The starting design is a 124-residue nanobody, modelled with all three CDR loops and a little of its framework against a mostly helical surface of a helix-turn-helix protein from Eubacteriales. Every structure and binding effect described here is computed, not measured.

Target sequence: MENKFASRLKILRMSHRMTQDQVANYLGASRQAIANYEHGKRECGIDSLIMLSDLFGVTVDYLVGHSDEKN

Starting nanobody: ELQLVESGGGLVQAGGSLTVSCAASGRTSSIPFLGWSRQAPGKERELVAGINSYGSINYADSVKGRFTISRDNAKNTLYLQMNSLKPEDTAMYYCAAFVVLPGRGGGRIIEFYWGQGTQVTVSG

Predicted structure:
């Protein structure tokens, strides 16, 4: 199964012109953690999913690949 | 447009304490992150501390236990209490923020803002 979270996180971050450091600072995580998420090496927790949903204005279902609908 | 104004910098002796503050004014409908960065001459800017709208706080290892960040959401003001100051803490301290704004067609726009900085000089 394709890791849609990794690709969608990277696309959302870049389309909003955010650095990995800026996303990490928002989540309370390290920049390396964001890099690992975007490379599909680690998954984030539920709290981080909710925070990313709030930040980018997309559903958790979209972020994790359960839906292709952003809203 | 968001404006960030830092204040409270100055000269302090090593081992001393200082509080810097950052007032956010203008468009303030949503500020999901406020933080402090610093830049000493000849060095790269580094994040010192940040706090998000959920209250999650992050500190650089070099300041943990000495610096405390806090946010007054009612005043949109960010504070950095700096204790046990060392000469290596000497730098220009910048407040940074990003805000979420409504975009055209119902999307979101994330805008990034920095202040002009406030100088902290630790002698000793």
């Amino acid at each position: 199964m394709e890791n849609k979270f990794a690709s969608r996180l990277k696309i959302l971050r870049m389309s909003h012109r955010m650095t990995q450091d800026q996303v990490a600072n928002y989540l309370g995580a390290s920049r390396q953690a964001i890099a690992n998420y975007e490379h599909g090496k680690r998954e984030c927790g539920i709290d981080s999913l909710i925070m990313l949903s709030d930040l980018f204005g997309v559903t958790v279902d979209y972020l994790v690949g359960h839906s292709d609908e952003k809203n | 447009e968001l404006q960030l104004v830092e204040s409270g910098g100055g000269l302090v002796q090593a081992g001393g304490s200082l509080t810097v503050s950052c007032a956010a004014s203008g468009r303030t409908s949503s500020i999901p992150f406020l933080g402090w960065s610093r830049q000493a001459p000849g060095k790269e800017r580094e994040l010192v501390a940040g706090i998000n709208s959920y209250g999650s706080i992050n500190y650089a290892d070099s300041v943990k236990g000495r610096f405390t960040i806090s946010r007054d959401n009612a005043k949109n003001t960010l504070y950095l209490q700096m204790n046990s100051l060392k000469p290596e803490d000497t730098a220009m301290y910048y407040c940074a923020a990003f805000v979420v704004l409504p975009g055209r067609g119902g999307g979101r726009i994330i805008e990034f803002y920095w202040g002009q900085g406030t100088q902290v000089t630790v002698s000793g």

Numbering runs sequentially along each chain, without an antibody scheme. In the binder's CDR1, P32 rests against the target's Y26 and L55, while F33 joins framework residue L47 against the target's N25. In CDR2, N52 lies against the target's Y26 and hydrogen-bonds to its backbone, and Y54 meets the target's M51 and D54. From CDR3, F98 touches the target's M18, F112 covers the target's M18 and Q22, and I110 sits among the target's H16, L55 and F56. Nearby, the binder's R108 hydrogen-bonds to the target's H16 and to the backbone at the end of a helix.

## Aliphatic side chains at 32 and 54

What happens when CDR1 and CDR2 take the mutations P32L/Y54I? The pair is predicted to be harmful. Isoleucine cannot make the tyrosine's hydrogen bond to the target's D54, and losing proline may loosen CDR1. The variant has no reliable modelled placement, however, and either mutation could be responsible.

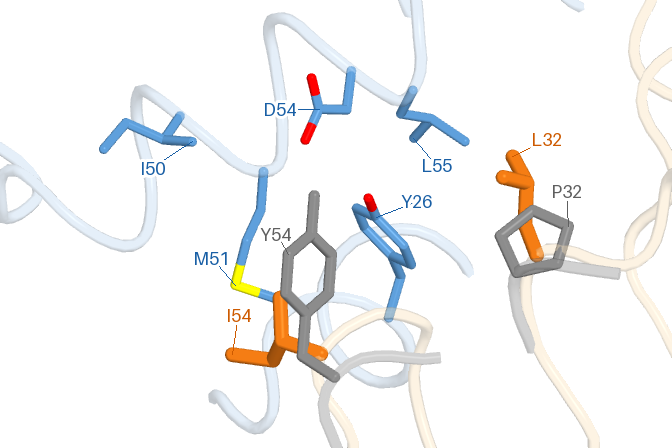
P32L/Y54I laid onto the earlier pose near target Y26, M51, D54 and L55, with old side chains gray, new ones orange and target residues blue. Throughout, dashed lines are the polar contacts of just the one model drawn; the text counts only contacts that most of the models share.

## Moving an arginine within CDR3

How does R108N/F112R fare? It is predicted to be harmless, but offers no gain and is not kept. N108 retains the arginine's hydrogen bonds to the target's H16 and the backbone of D54 and L55, and adds a backbone-to-backbone bond with the target's F56. R112 leaves the target's M18 and Q22 to lie against its R17 and bond to its H16 backbone. Gains and losses may cancel.

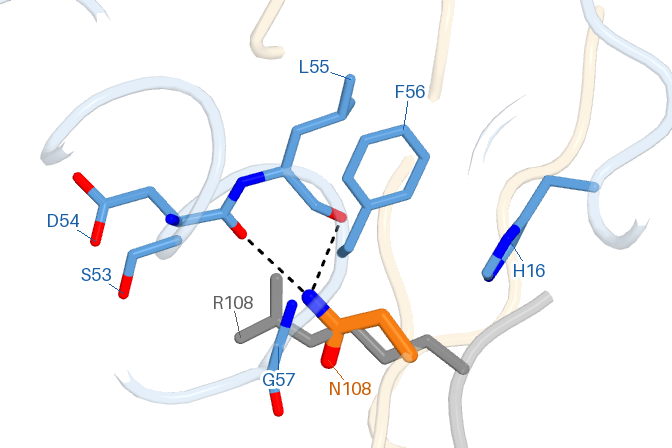
R108N beside target H16, D54, L55, F56 and G57.

## A ring at 58

Does N58Y in CDR2 make a difference? It is computed to be neutral. Asparagine and tyrosine both only graze the target's N25 and A29, so the ring seems to find nothing more to hold. The start remains the working design.

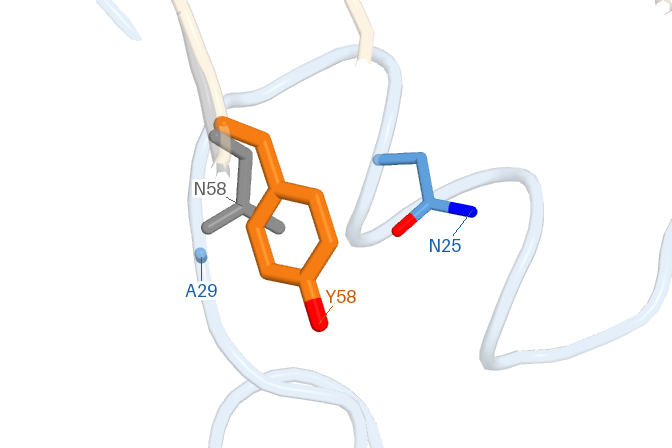
N58Y near target N25 and A29.

## Smaller residues in CDR3

What does R108T/F112G do? This variant is computed to be unfavorable, and its position on the target is uncertain. Glycine removes the ring that covered the target's M18 and Q22, while threonine may not reach the target backbone as arginine did. The two effects cannot be separated.

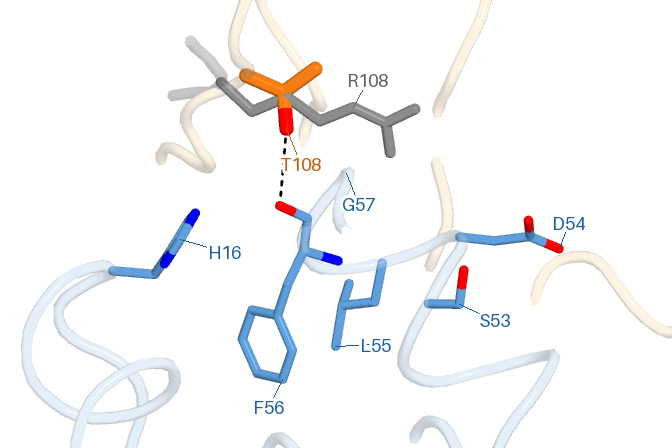
R108T with target H16 and S53 through G57.

## An acid at 54

How does CDR2 respond to Y54E? The mutation is predicted to be harmful. Tyrosine lay against the target's M51 and hydrogen-bonded to its D54. No dependable structure emerges for glutamate, but it would plausibly repel that aspartate and cover the methionine poorly.

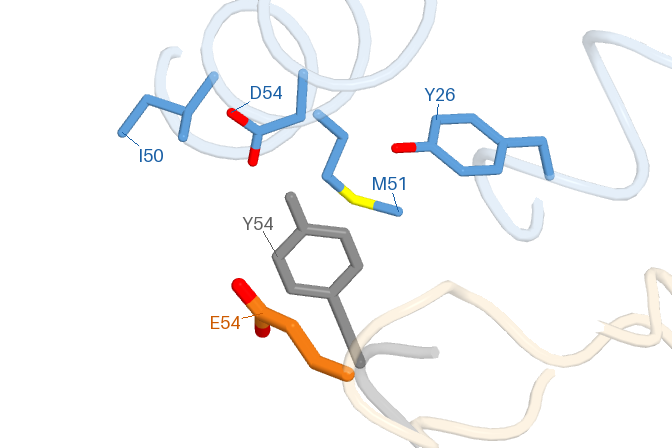
Y54E near target Y26, I50, M51 and D54.

## A base at 54

And the opposite charge, Y54R? This one is predicted to be harmless, leaving the working design unchanged. Arginine keeps the contact with the target's M51 and trades the hydrogen bond to its D54 for a salt bridge with its D47. A long side chain with a hydrogen-donating tip seems to suit this methionine flanked by acids.

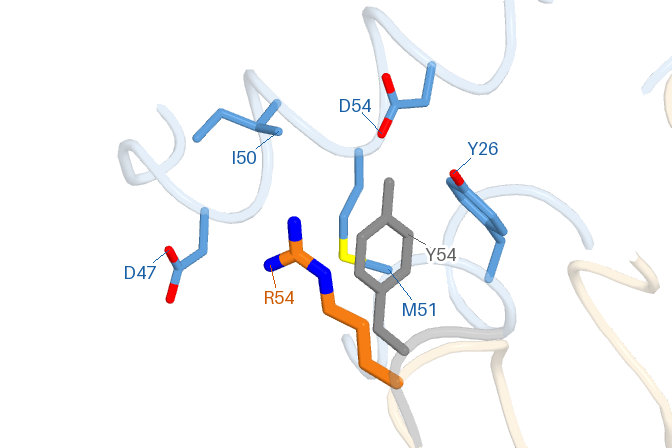
Y54R with target D47, M51 and D54.

## An amide at 54

Where does Y54N fall? It is computed to be unfavorable, with no trustworthy bound arrangement. Asparagine can donate a hydrogen bond, but is probably too short to cover the target's M51 and also reach an aspartate, as tyrosine and arginine do.

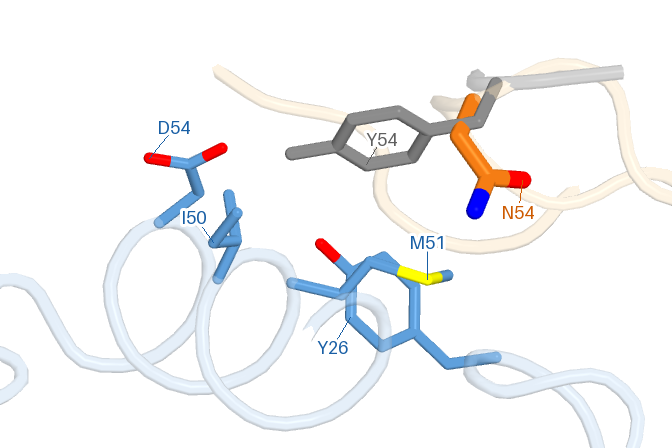
Y54N overlaid on the earlier pose, near target Y26, M51 and D54.

## An acid at 52

What follows from N52D, also in CDR2? The change is predicted to be harmful. Asparagine hydrogen-bonded to the backbone of the target's Y26. Aspartate has nearly the same shape but no amide hydrogen to donate, which would matter if the partner is the backbone carbonyl. That remains an inference, since the variant cannot be placed with confidence.

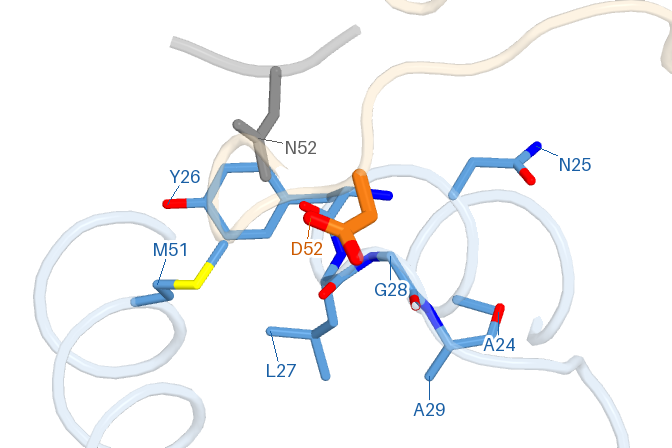
N52D laid onto the earlier pose, beside target A24 through A29 and M51.

## Two negative charges

How does the binder take P32D/R108E, in CDR1 and CDR3? Together they are computed to be unfavorable, and the new contacts are unresolved. Aspartate would bring charge against the target's Y26 and L55. Glutamate would face the backbone of the target's D54 and L55, where carbonyls at a helix end should prefer donors. Either mismatch might suffice.

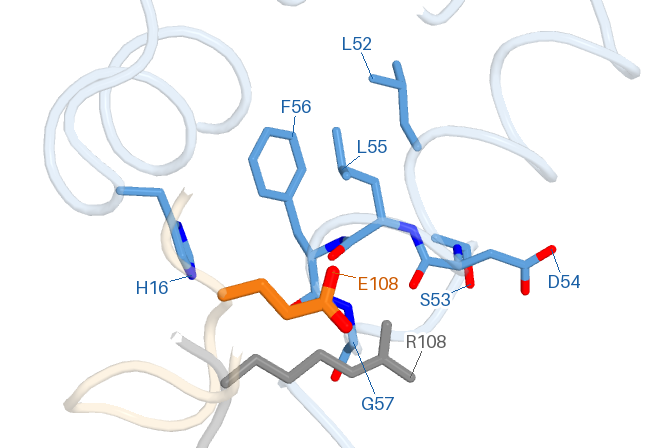
R108E on the earlier pose, with target H16 and L52 through G57.

## Lysine at 98

What is the effect of F98K, near the base of CDR3? It is predicted to be harmful. Phenylalanine offered a nonpolar surface to the target's M18. The lysine variant settles into no clear complex, perhaps because its charge would be partly buried without a partner.

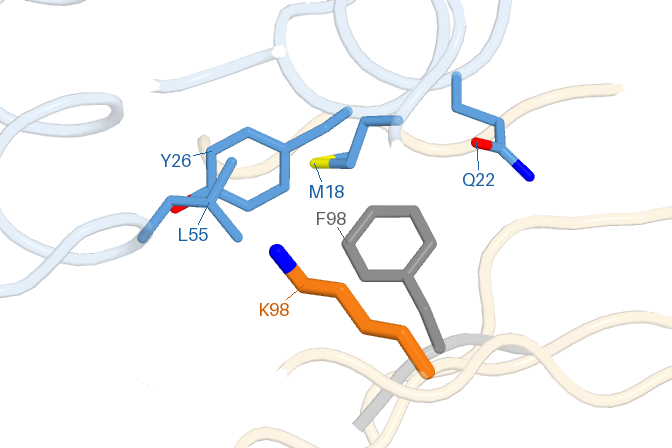
F98K overlaid on the earlier pose, among target M18, Q22, Y26 and L55.

## A hydroxyl at 33

Does F33Y in CDR1 shift the balance? It is predicted to be harmless, and is not carried forward. The ring still lies against the target's N25 and now meets its Y26 too. An added contact need not bring a better predicted outcome.

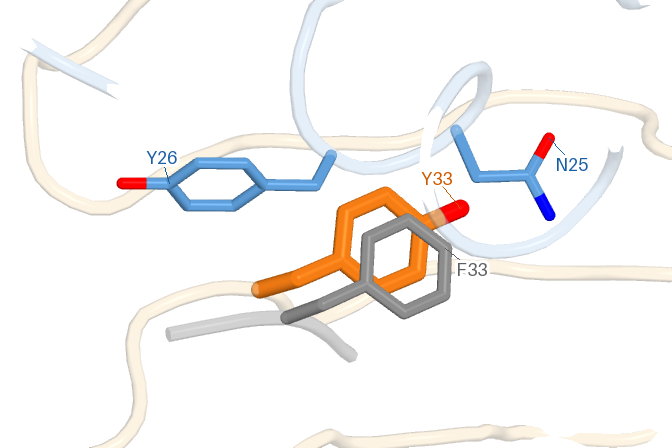
F33Y beside target N25 and Y26.

## Short polar residues at 54 and 108

What comes of Y54N/R108S? The combination is computed to be unfavorable and yields no convincing placement. It shortens the side chains that reached the target's M51 and the stretch from its D54 to G57. Y54N already carried a predicted penalty alone, so this says little about serine at 108.

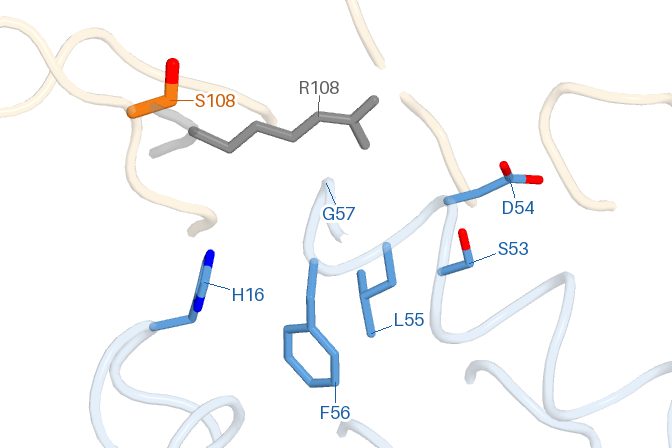
R108S near target H16, D54, L55 and F56.

## Amides at 32 and 110

How about P32Q/I110N? This pair is predicted to be harmful. The binder's I110 sat among the target's H16, L55 and F56, and its P32 shared that leucine. Polar amides probably suit this largely hydrophobic patch poorly, although the variant's geometry is uncertain and neither mutation is isolated.

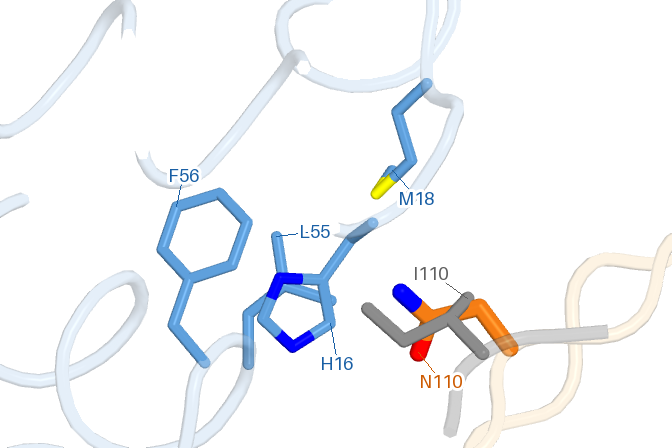
I110N among target H16, M18, L55 and F56.

## A branched side chain at 52

What does N52I do to the working design? It is computed to be unfavorable, with no well-defined contacts to inspect. Isoleucine might still touch the target's Y26, but its side chain cannot hydrogen-bond to the backbone there. As with aspartate, the missing amide is a likely cause.

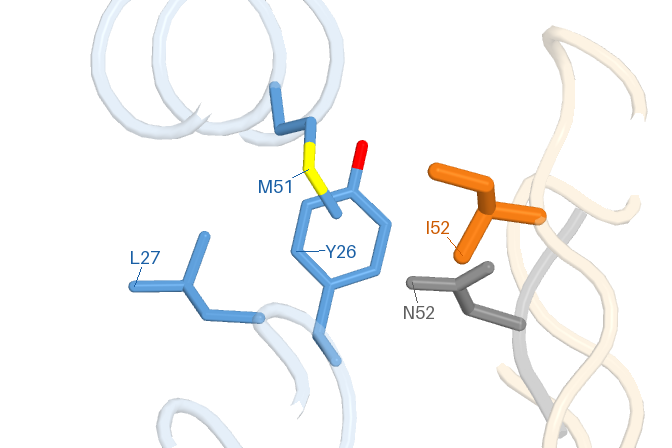
N52I near target Y26, L27 and M51.

## Two positive charges

What happens with Y54R/V100K? The variant is predicted to be harmful and lacks a reliable fit. Because Y54R alone was tolerated, suspicion falls on the CDR3 lysine or on the combination. V100 only brushed the target's L55, but a longer, charged residue could intrude on that nonpolar surface or disturb the loop.

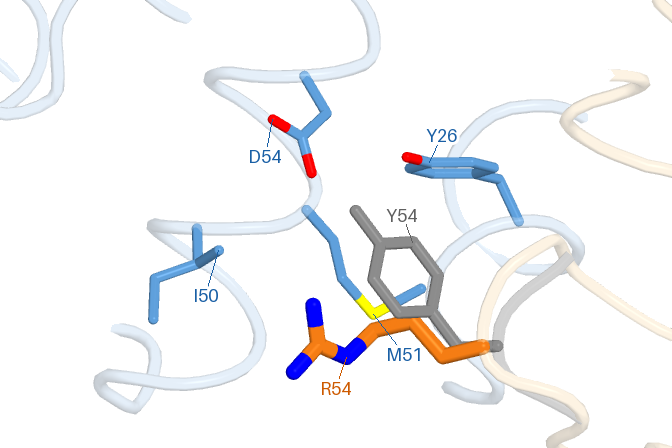
Y54R with target Y26, I50, M51 and D54.

## An indole at 52

How does N52W compare? It is computed to be unfavorable. Tryptophan replaces the amide that bonded to the target's Y26 backbone with a ring that may be too bulky, though no firm structure confirms a clash. An acid, a branched hydrocarbon and an aromatic all fall short of asparagine here, and the start is still the working design.

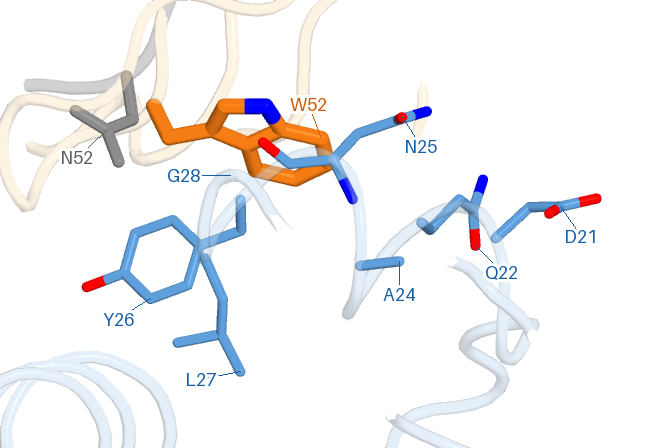
N52W laid onto the earlier pose, near target Q22, N25, Y26 and G28.

## Isoleucine at 56, tyrosine at 112

What results from S56I/F112Y, in CDR2 and CDR3? The pair is predicted to be very helpful, and it becomes the working design. Serine scarcely reached the target's G28, whereas I56 rests against the target's M51. Y112 keeps the contact with the target's Q22 but gives up its M18, which the binder's I110 now picks up. The backbone of the binder's R108 also loses its hydrogen bond to the target's H16.

Extra hydrophobic cover on the target's M51 is a plausible source of the large gain, and tyrosine's more polar ring may suit the glutamine. Since the mutations arrive together, neither can take the credit alone.

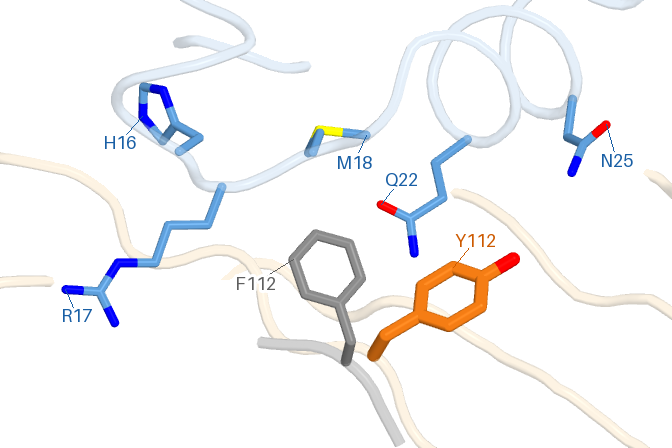
F112Y beside target H16, R17, M18, Q22 and N25.

## Leucine at 98

With S56I/F112Y in place, what does F98L do? It is computed to be favorable and joins the working design. In this background phenylalanine touches the target's M18 and Y26, and leucine touches the same two, while the binder's P32 loses contact with the target's L55. These contacts do not explain the gain. Leucine may simply fit more comfortably while staying nonpolar, unlike lysine.

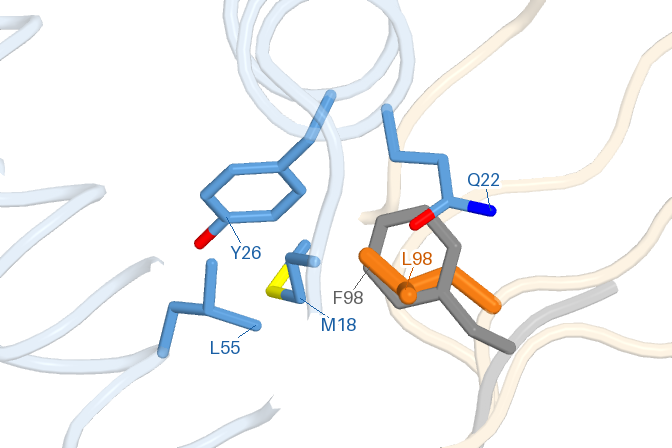
F98L among target M18, Q22, Y26 and L55.

## A ring at 32

How does CDR1 take P32Y? The mutation is predicted to be helpful and is kept. Proline in the working design reaches only the target's Y26, whereas tyrosine spans its Y26 and L55. A broad aromatic face probably bridges the two more fully. Leucine, aspartate and glutamine appeared here only alongside other mutations, so they do not establish that a ring is required.

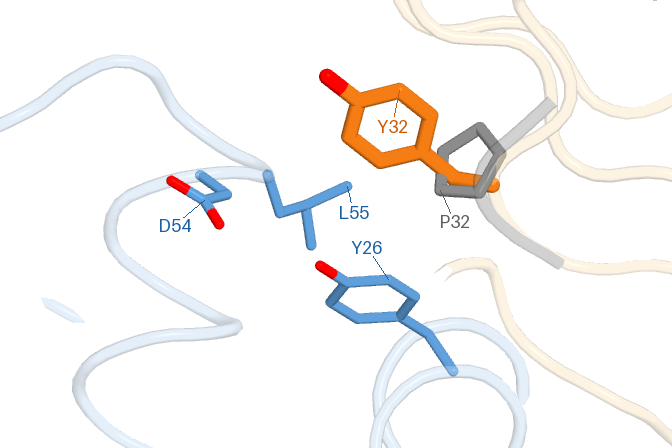
P32Y with target Y26, D54 and L55.

## What this target wants

The best design overall carries P32Y/S56I/F98L/F112Y and is computed to be far more favorable than the start, with a confidently modelled interface.

Final nanobody: ELQLVESGGGLVQAGGSLTVSCAASGRTSSIYFLGWSRQAPGKERELVAGINSYGIINYADSVKGRFTISRDNAKNTLYLQMNSLKPEDTAMYYCAALVVLPGRGGGRIIEYYWGQGTQVTVSG

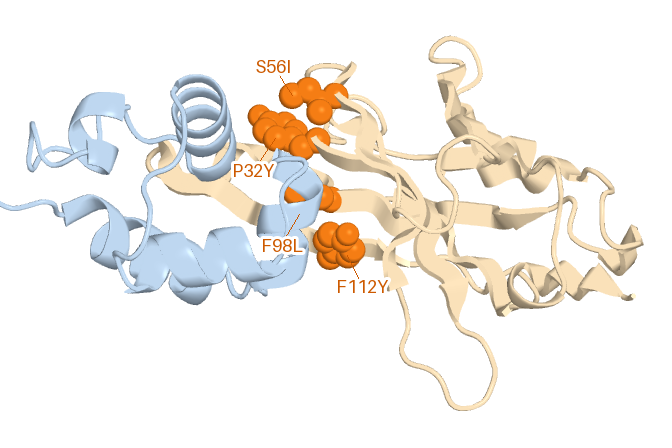
The whole final complex, with the target pale blue, the binder pale orange and side chains that differ from the start as orange spheres.

The predictions favor nonpolar cover over the target's M18, Y26, L55 and F56. The binder supplies it with tyrosine at 32, leucine in preference to phenylalanine at 98, and isoleucine at 110. They also favor isoleucine at 56, against the target's M51, together with tyrosine at 112, against its Q22. At binder position 33, either phenylalanine or tyrosine serves beside the target's N25.

Around that patch, the predictions favor well-placed hydrogen-bond donors. Binder position 52 prefers asparagine for the target's Y26 backbone. Position 54 takes tyrosine or arginine, long enough to cover the target's M51 and reach an aspartate. Position 108 engages the backbone of the target's D54 and L55 with arginine, or with asparagine when paired with F112R.

The predictions argue against replacing the binder's N52, putting an acid or a short amide at 54, and placing lysine at 98. With less certainty, because the evidence comes from paired mutations, they also discourage lysine at 100, an acid or amide at 32, an acid or small hydroxyl residue at 108, asparagine at 110 and glycine at 112.